Q: The target is a bacterial putative pterin-4-alpha-carbinolamine dehydratase: MSDILSRDEIDDALGKLEGWHHFPDEPSIKKSFEFKSFVRAFGFMSQVALLAEKQNHHPDWSNSYNKLQISLSSHDVNAITTRDIRLATSIEKLPR

The starting binder is an antibody Fv: VH: QITLKESGPTLVKPTQTLTLTCTFSGFPLNDVLMGISWIRQPPGKALEWLASIYYRDRKRYNPSLKSRLTVTKDTSKNQVVLTMTNMDPVDTATYYCARRDFDFFSYWGQGTLVTVSS VL: DIQMTQSPSSLSTSVGDRVTITCRASQDIGGILAWYQQKPGKAPKLLIYDADDLASGVASRFSGSGSGTDFTFTISSLQPEDVATYFCQQDYSGAITFGQGTKLEIK

Here is the predicted structure of the unmutated complex.
Amino acid sequence: MSDILSRDEIDDALGKLEGWHHFPDEPSIKKSFEFKSFVRAFGFMSQVALLAEKQNHHPDWSNSYNKLQISLSSHDVNAITTRDIRLATSIEKLPR
Amino acid sequence: QITLKESGPTLVKPTQTLTLTCTFSGFPLNDVLMGISWIRQPPGKALEWLASIYYRDRKRYNPSLKSRLTVTKDTSKNQVVLTMTNMDPVDTATYYCARRDFDFFSYWGQGTLVTVSS
Amino acid sequence: DIQMTQSPSSLSTSVGDRVTITCRASQDIGGILAWYQQKPGKAPKLLIYDADDLASGVASRFSGSGSGTDFTFTISSLQPEDVATYFCQQDYSGAITFGQGTKLEIK
């Protein structure tokens, strides 16, 4: 299900998602991660890729060595939707 | 323990408006991905989703029935109310309320049979 | 709307047999699929969510698999209490839709 979330709904969701941020005028939620090594960062990305494929919802992300930035947005509606919050919630349950 | 229970009339005449109440307990409705939904099942037939309502009053309606449906909630009473206008004999069904967790229905009420006939 | 086509529509088999039910979506839904069991006169019960995740308290003989458009529900060894109708359900986009159901009986 892909419902556009209101500002209040985004704020409530981010209150439960430590380190995820929504900046004004950006239709995305973002989090930065840092790992002990490249291999650990890539391993984490591989697990996120499996979640993304299962949920048919894929992040915009960048990786530089042990650092990972994940941005979630619903490009088809240029907004933050329930799909973005679901994927972020699932990512937070992954082991690091 | 999580429970949901449907209440309302069991017999409605054609053209009348149906009003059903779902009373739920054992959980707070406080997550943007959690909702209360109405689903119906005509005797011997497939389930048909009608409407969903979420914590911040976000609502979804089955597009084929949207003009006939209204869903509202009263959080202070743990109640969700479905209104369906212009009832017809083809609307005879068991009406369920269910807790929606993300993309699926994890807890269901027992259902209430609503018969639409003259 | 995304159409969910189940097969077979009914199935009669013996206690201990492996049961397989399939569900096909009219478009790619990823893994956004659930399976429900409904016994006569009762509400549906969630068995499998996200295509292959077992719901809490559900016996391990039940399983699901698939992604995209083709999904499979399996009972590894049929038990007498598994007599029911089984439905798949999607909520990827648009209206939430259910399969027409598969009625499972014991010979």

Where do they meet?

A: Every structure and outcome here is computed, not measured. Numbering is sequential along each chain; H: and L: mark the binder's heavy and light chains, and target residues have no prefix. CDR-H2 faces acidic D3, D8, E9 and D12. Binder aspartates meet basic K16, K54 and R86, and both chains contact M1.

Q: What comes of R to K at position H:58 with R to H at H:60?

A: The pair is predicted to weaken binding. Both arginines form salt bridges with D3, and neither replacement does, although H:K58 still pairs with E9 and H:H60 hydrogen-bonds to D3. The lost charge pairing probably matters.

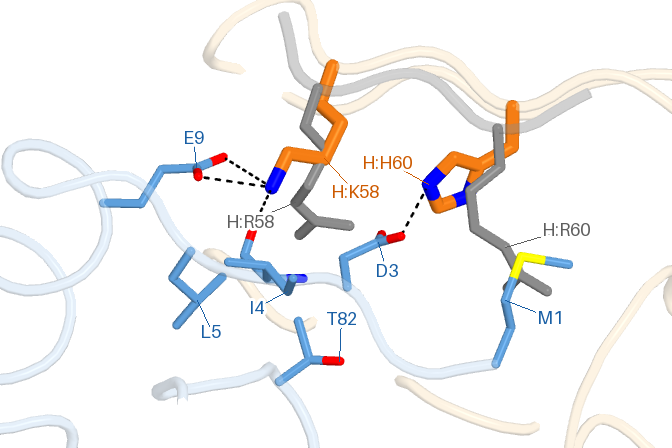
R to K at H:58 and R to H at H:60, old side chains gray and new orange, with target residues including D3 and E9 in blue. Throughout, dashed lines are the polar contacts of just the one model drawn; the text follows the consensus of the predictions, so the two can differ.

Q: And R to N at H:58, F to E at H:102 and Y to D at L:92?

A: This variant is a far poorer predicted binder. The new acids pair with R86 and R83, but H:N58 trades its bridges to D3 and E9 for a hydrogen bond to the I4 backbone. That loss may outweigh the gains.

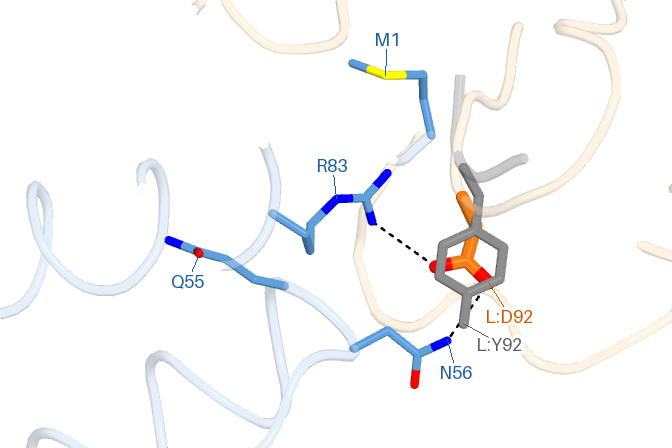
Y to D at L:92, with N56 and R83.

Q: What about D to P at L:50?

A: The predicted effect is negative. Proline rests against K54 but cannot replace the aspartate's salt bridge to R86, and a new hydrogen bond from L:Y49 to R86 apparently does not compensate.

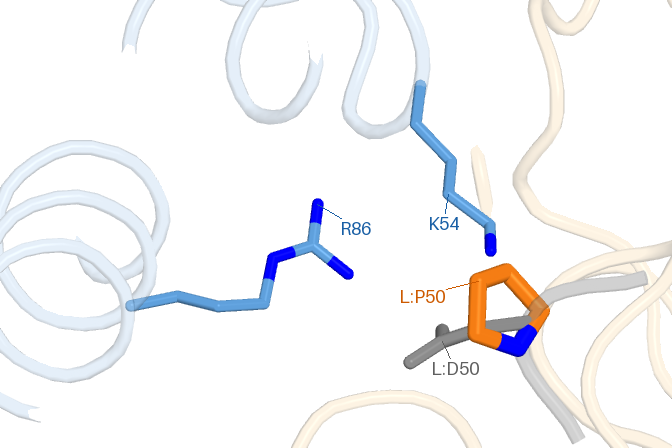
D to P at L:50, with K54 and R86.

Q: V to H at H:32, F to W at H:102 and D to L at H:103?

A: The variant is far less likely to bind, by the model, and cannot be placed reliably. In the parent sequence, H:V32 touches E9, H:F102 touches R86, and H:D103 bonds with R86 and the M1 backbone. Leucine cannot make those polar bonds, but no swap is isolated.

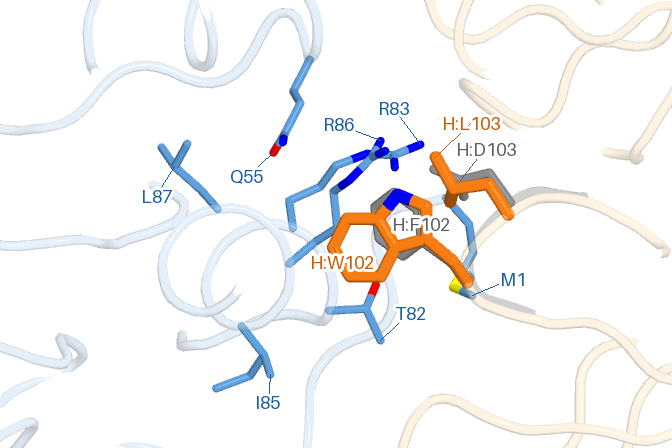
F to W at H:102 and D to L at H:103, overlaid on the parent's pose near M1 and R86.

Q: How does R to F at H:56 fare?

A: Predicted binding is about unchanged, so the parent sequence stays. The ring lies against D8, E9 and D12, perhaps offsetting the arginine's lost salt bridge to D12.

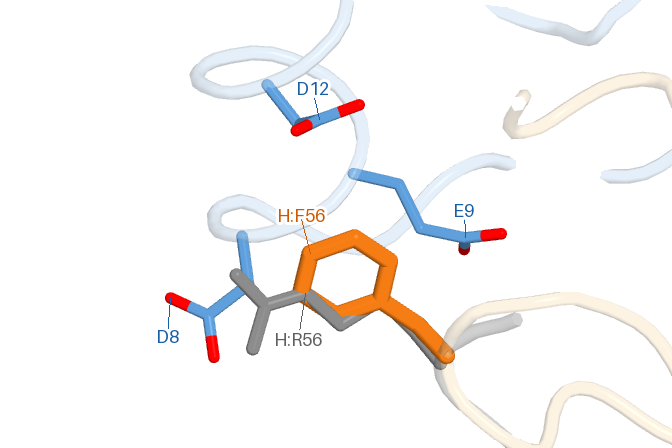
R to F at H:56, with D8, E9 and D12.

Q: V to Y at H:32, F to E at H:102 and G to Q at L:31?

A: Together they are predicted to weaken binding. The tyrosine reaches beyond E9 to D12 and A13, and the glutamine adds contact with K54. However, H:E102 finds no stable partner, and H:L33 leaves T82 and I85, so the bulkier tyrosine may displace CDR-H1.

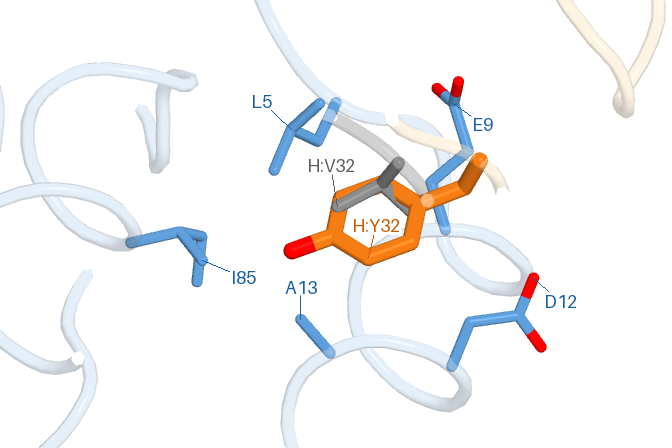
V to Y at H:32, with E9, D12 and A13.

Q: What does R to H at H:58 do alone?

A: The predicted effect is strongly negative. Histidine, shorter and mostly neutral, still touches D3 but loses L5 and the bridges to D3 and E9. This suggests that arginine's reach and charge both matter here.

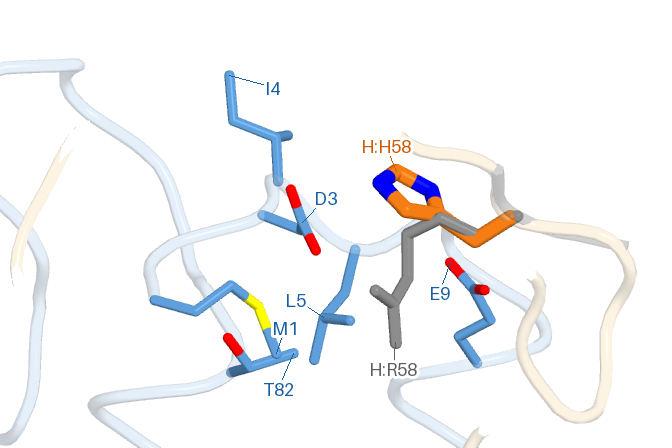
R to H at H:58, with D3, L5 and E9.

Q: And Y to N at L:92?

A: The predicted effect is roughly neutral, and the swap is not kept. Asparagine retains hydrogen bonds to N56 and, through its backbone, R83. The ring's contact with N56 and the backbone bond to M1 seem dispensable.

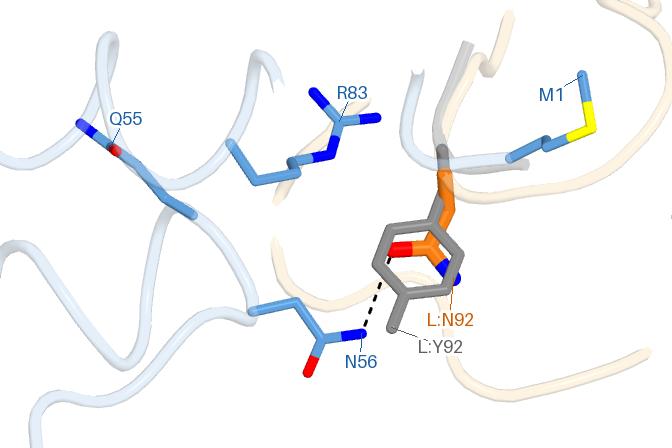
Y to N at L:92, with M1, N56 and R83.

Q: R to W at H:100?

A: This is a poorer predicted binder. Tryptophan presses against M1, which arginine only grazes, but H:R60 loses its bridge to D3. The added bulk may disturb neighboring contacts.

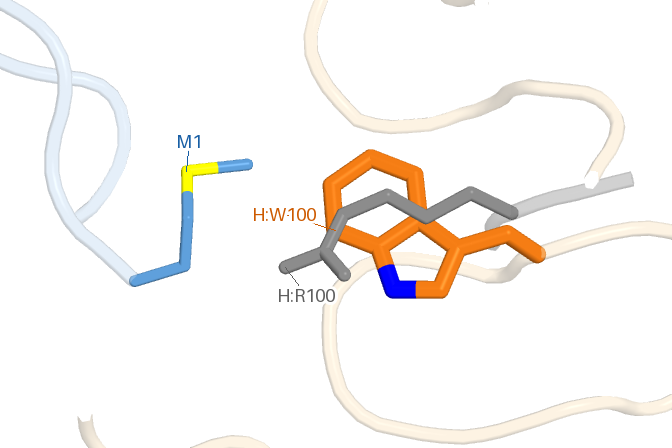
R to W at H:100, with M1.

Q: What about R to L at H:58, R to Q at H:60 and D to S at L:91?

A: Binding is predicted to weaken sharply, and no dependable arrangement emerges. The swaps remove the positive charges facing D3 and E9 and alter a residue holding M1. Losing H:R58 is probably a large part of it.

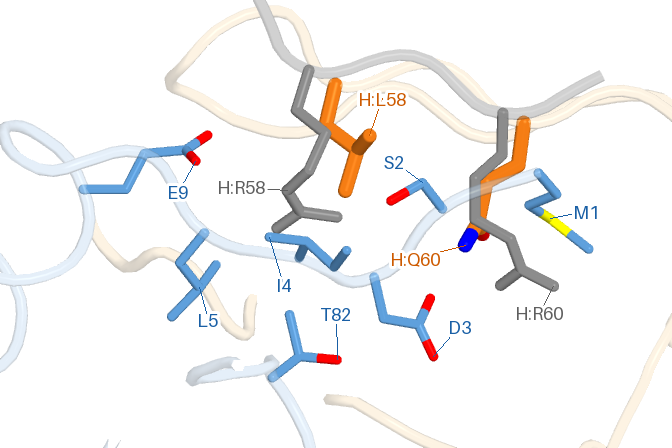
R to L at H:58 and R to Q at H:60, with M1, D3 and E9.

Q: D to Q at H:31, R to M at H:58 and D to Q at L:50?

A: By the model, this variant is much less likely to bind, and its placement is uncertain. The original residues form salt bridges to K16, D3, E9 and R86, which neutral replacements cannot reproduce.

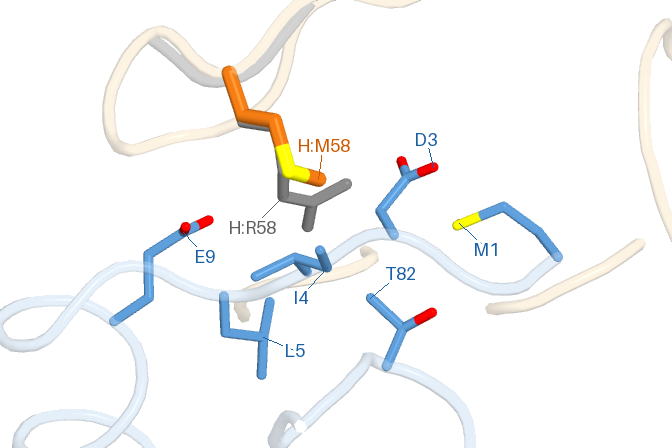
R to M at H:58, overlaid on the parent's pose near D3 and E9.

Q: Y to K at H:55 with F to L at H:102?

A: The pair is predicted to strengthen binding, and this becomes the parent sequence. Lysine turns a simple contact with D12 into a salt bridge, while leucine lies against R86 as phenylalanine does. The new bridge is a plausible cause, though the swaps are not separated.

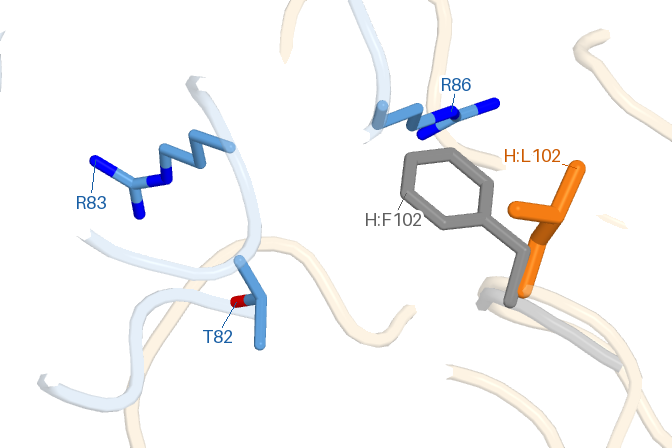
F to L at H:102, with T82, R83 and R86.

Q: D to Y at H:31 with Y to W at H:54?

A: The predicted effect is strongly negative. H:Y31 touches K16 and hydrogen-bonds to T89, but gives up the K16 salt bridge. H:W54 leaves M1 and only brushes D3, and H:D103 loses its bond to M1 too. Disruption around the target's N-terminus may be responsible.

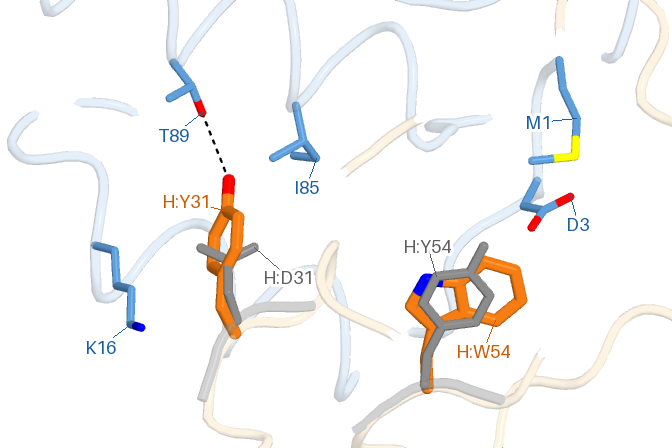
D to Y at H:31 and Y to W at H:54, with M1, D3, K16 and T89.

Q: Y to F at H:54, R to F at H:56 and L to E at H:102?

A: This is a better predicted binder, and all three swaps carry forward. H:F54 keeps the M1 contact, H:F56 lies along D8, E9 and D12 without arginine's bridge, and H:E102 adds a salt bridge to R86. That pairing may help, but the same glutamate appears in two poorer variants, so its value seems to depend on the accompanying swaps.

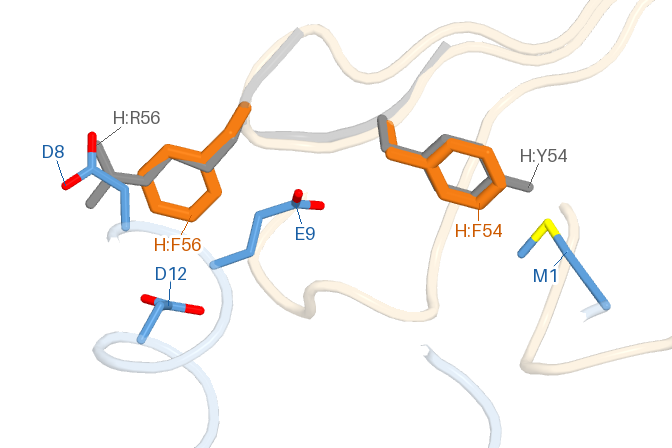
R to F at H:56 and Y to F at H:54, with M1, D8, E9 and D12.

Q: How about R to L at H:100?

A: The variant is more likely to bind, by the model, and becomes the parent sequence. Leucine only skims M1, which the arginine now rests against. Elsewhere H:R58 gains contact with L5 and L:Y92 with R83, while H:D103 loses a bridge to R83. These mixed changes do not clearly explain the gain.

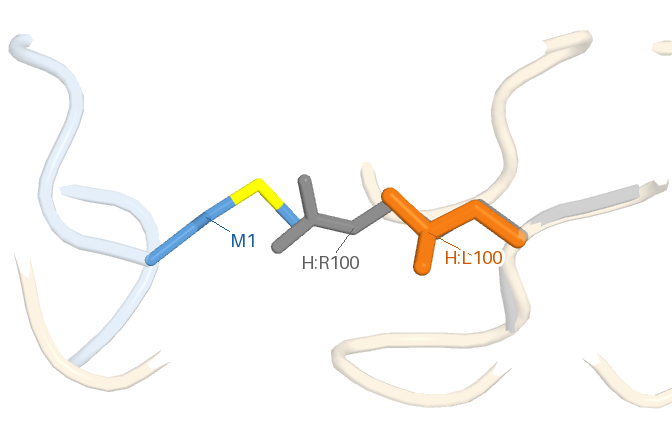
R to L at H:100, with M1.

Q: D to P at L:52 with Y to F at L:92?

A: They are predicted to weaken binding. Proline gives up the salt bridge to K54, and phenylalanine, lacking the hydroxyl, still touches N56 but no longer hydrogen-bonds to it. Either loss could be the cause.

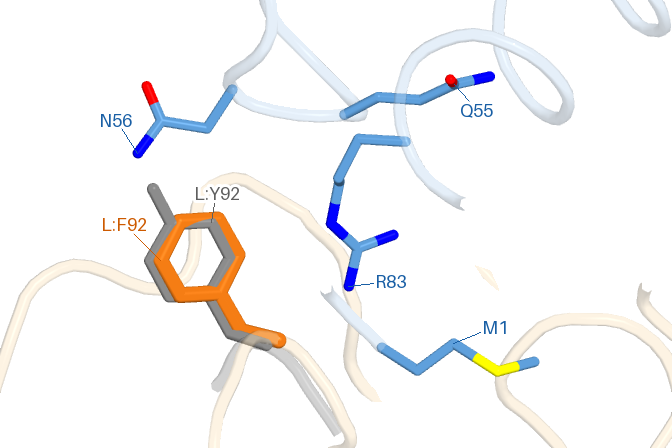
Y to F at L:92, with N56 and R83.

Q: Which design is best overall?

A: The one carrying H:F54, H:K55, H:F56, H:L100 and H:E102, a far better predicted binder than the start, with a confidently modelled interface: VH: QITLKESGPTLVKPTQTLTLTCTFSGFPLNDVLMGISWIRQPPGKALEWLASIFKFDRKRYNPSLKSRLTVTKDTSKNQVVLTMTNMDPVDTATYYCARLDEDFFSYWGQGTLVTVSS VL: DIQMTQSPSSLSTSVGDRVTITCRASQDIGGILAWYQQKPGKAPKLLIYDADDLASGVASRFSGSGSGTDFTFTISSLQPEDVATYFCQQDYSGAITFGQGTKLEIK

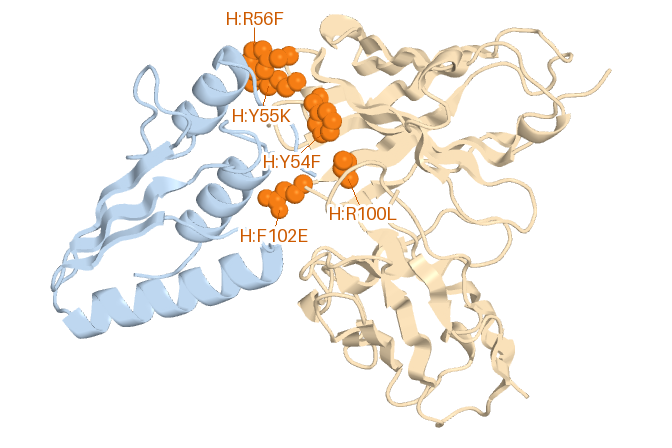
The final complex, target pale blue and binder pale orange, with side chains changed from the start as orange spheres.

Q: What does this target want from a binder?

A: The predictions favor matched charges. Toward D3, E9 and D12, that means arginine at H:58 above all, probably supported by arginine at H:60 and lysine at H:55. Toward R86 and K54, they favor aspartate at L:50 and, judging from combined swaps, acids at H:102, H:103 and L:52. Phenylalanine suits H:54 and H:56, leucine suits H:100, and L:92 appears to need a side chain that hydrogen-bonds to N56.

They disfavor replacing H:R58, trading CDR-L2 aspartates for proline, and placing tryptophan near M1. Added contact seldom makes up for lost salt bridges in these models.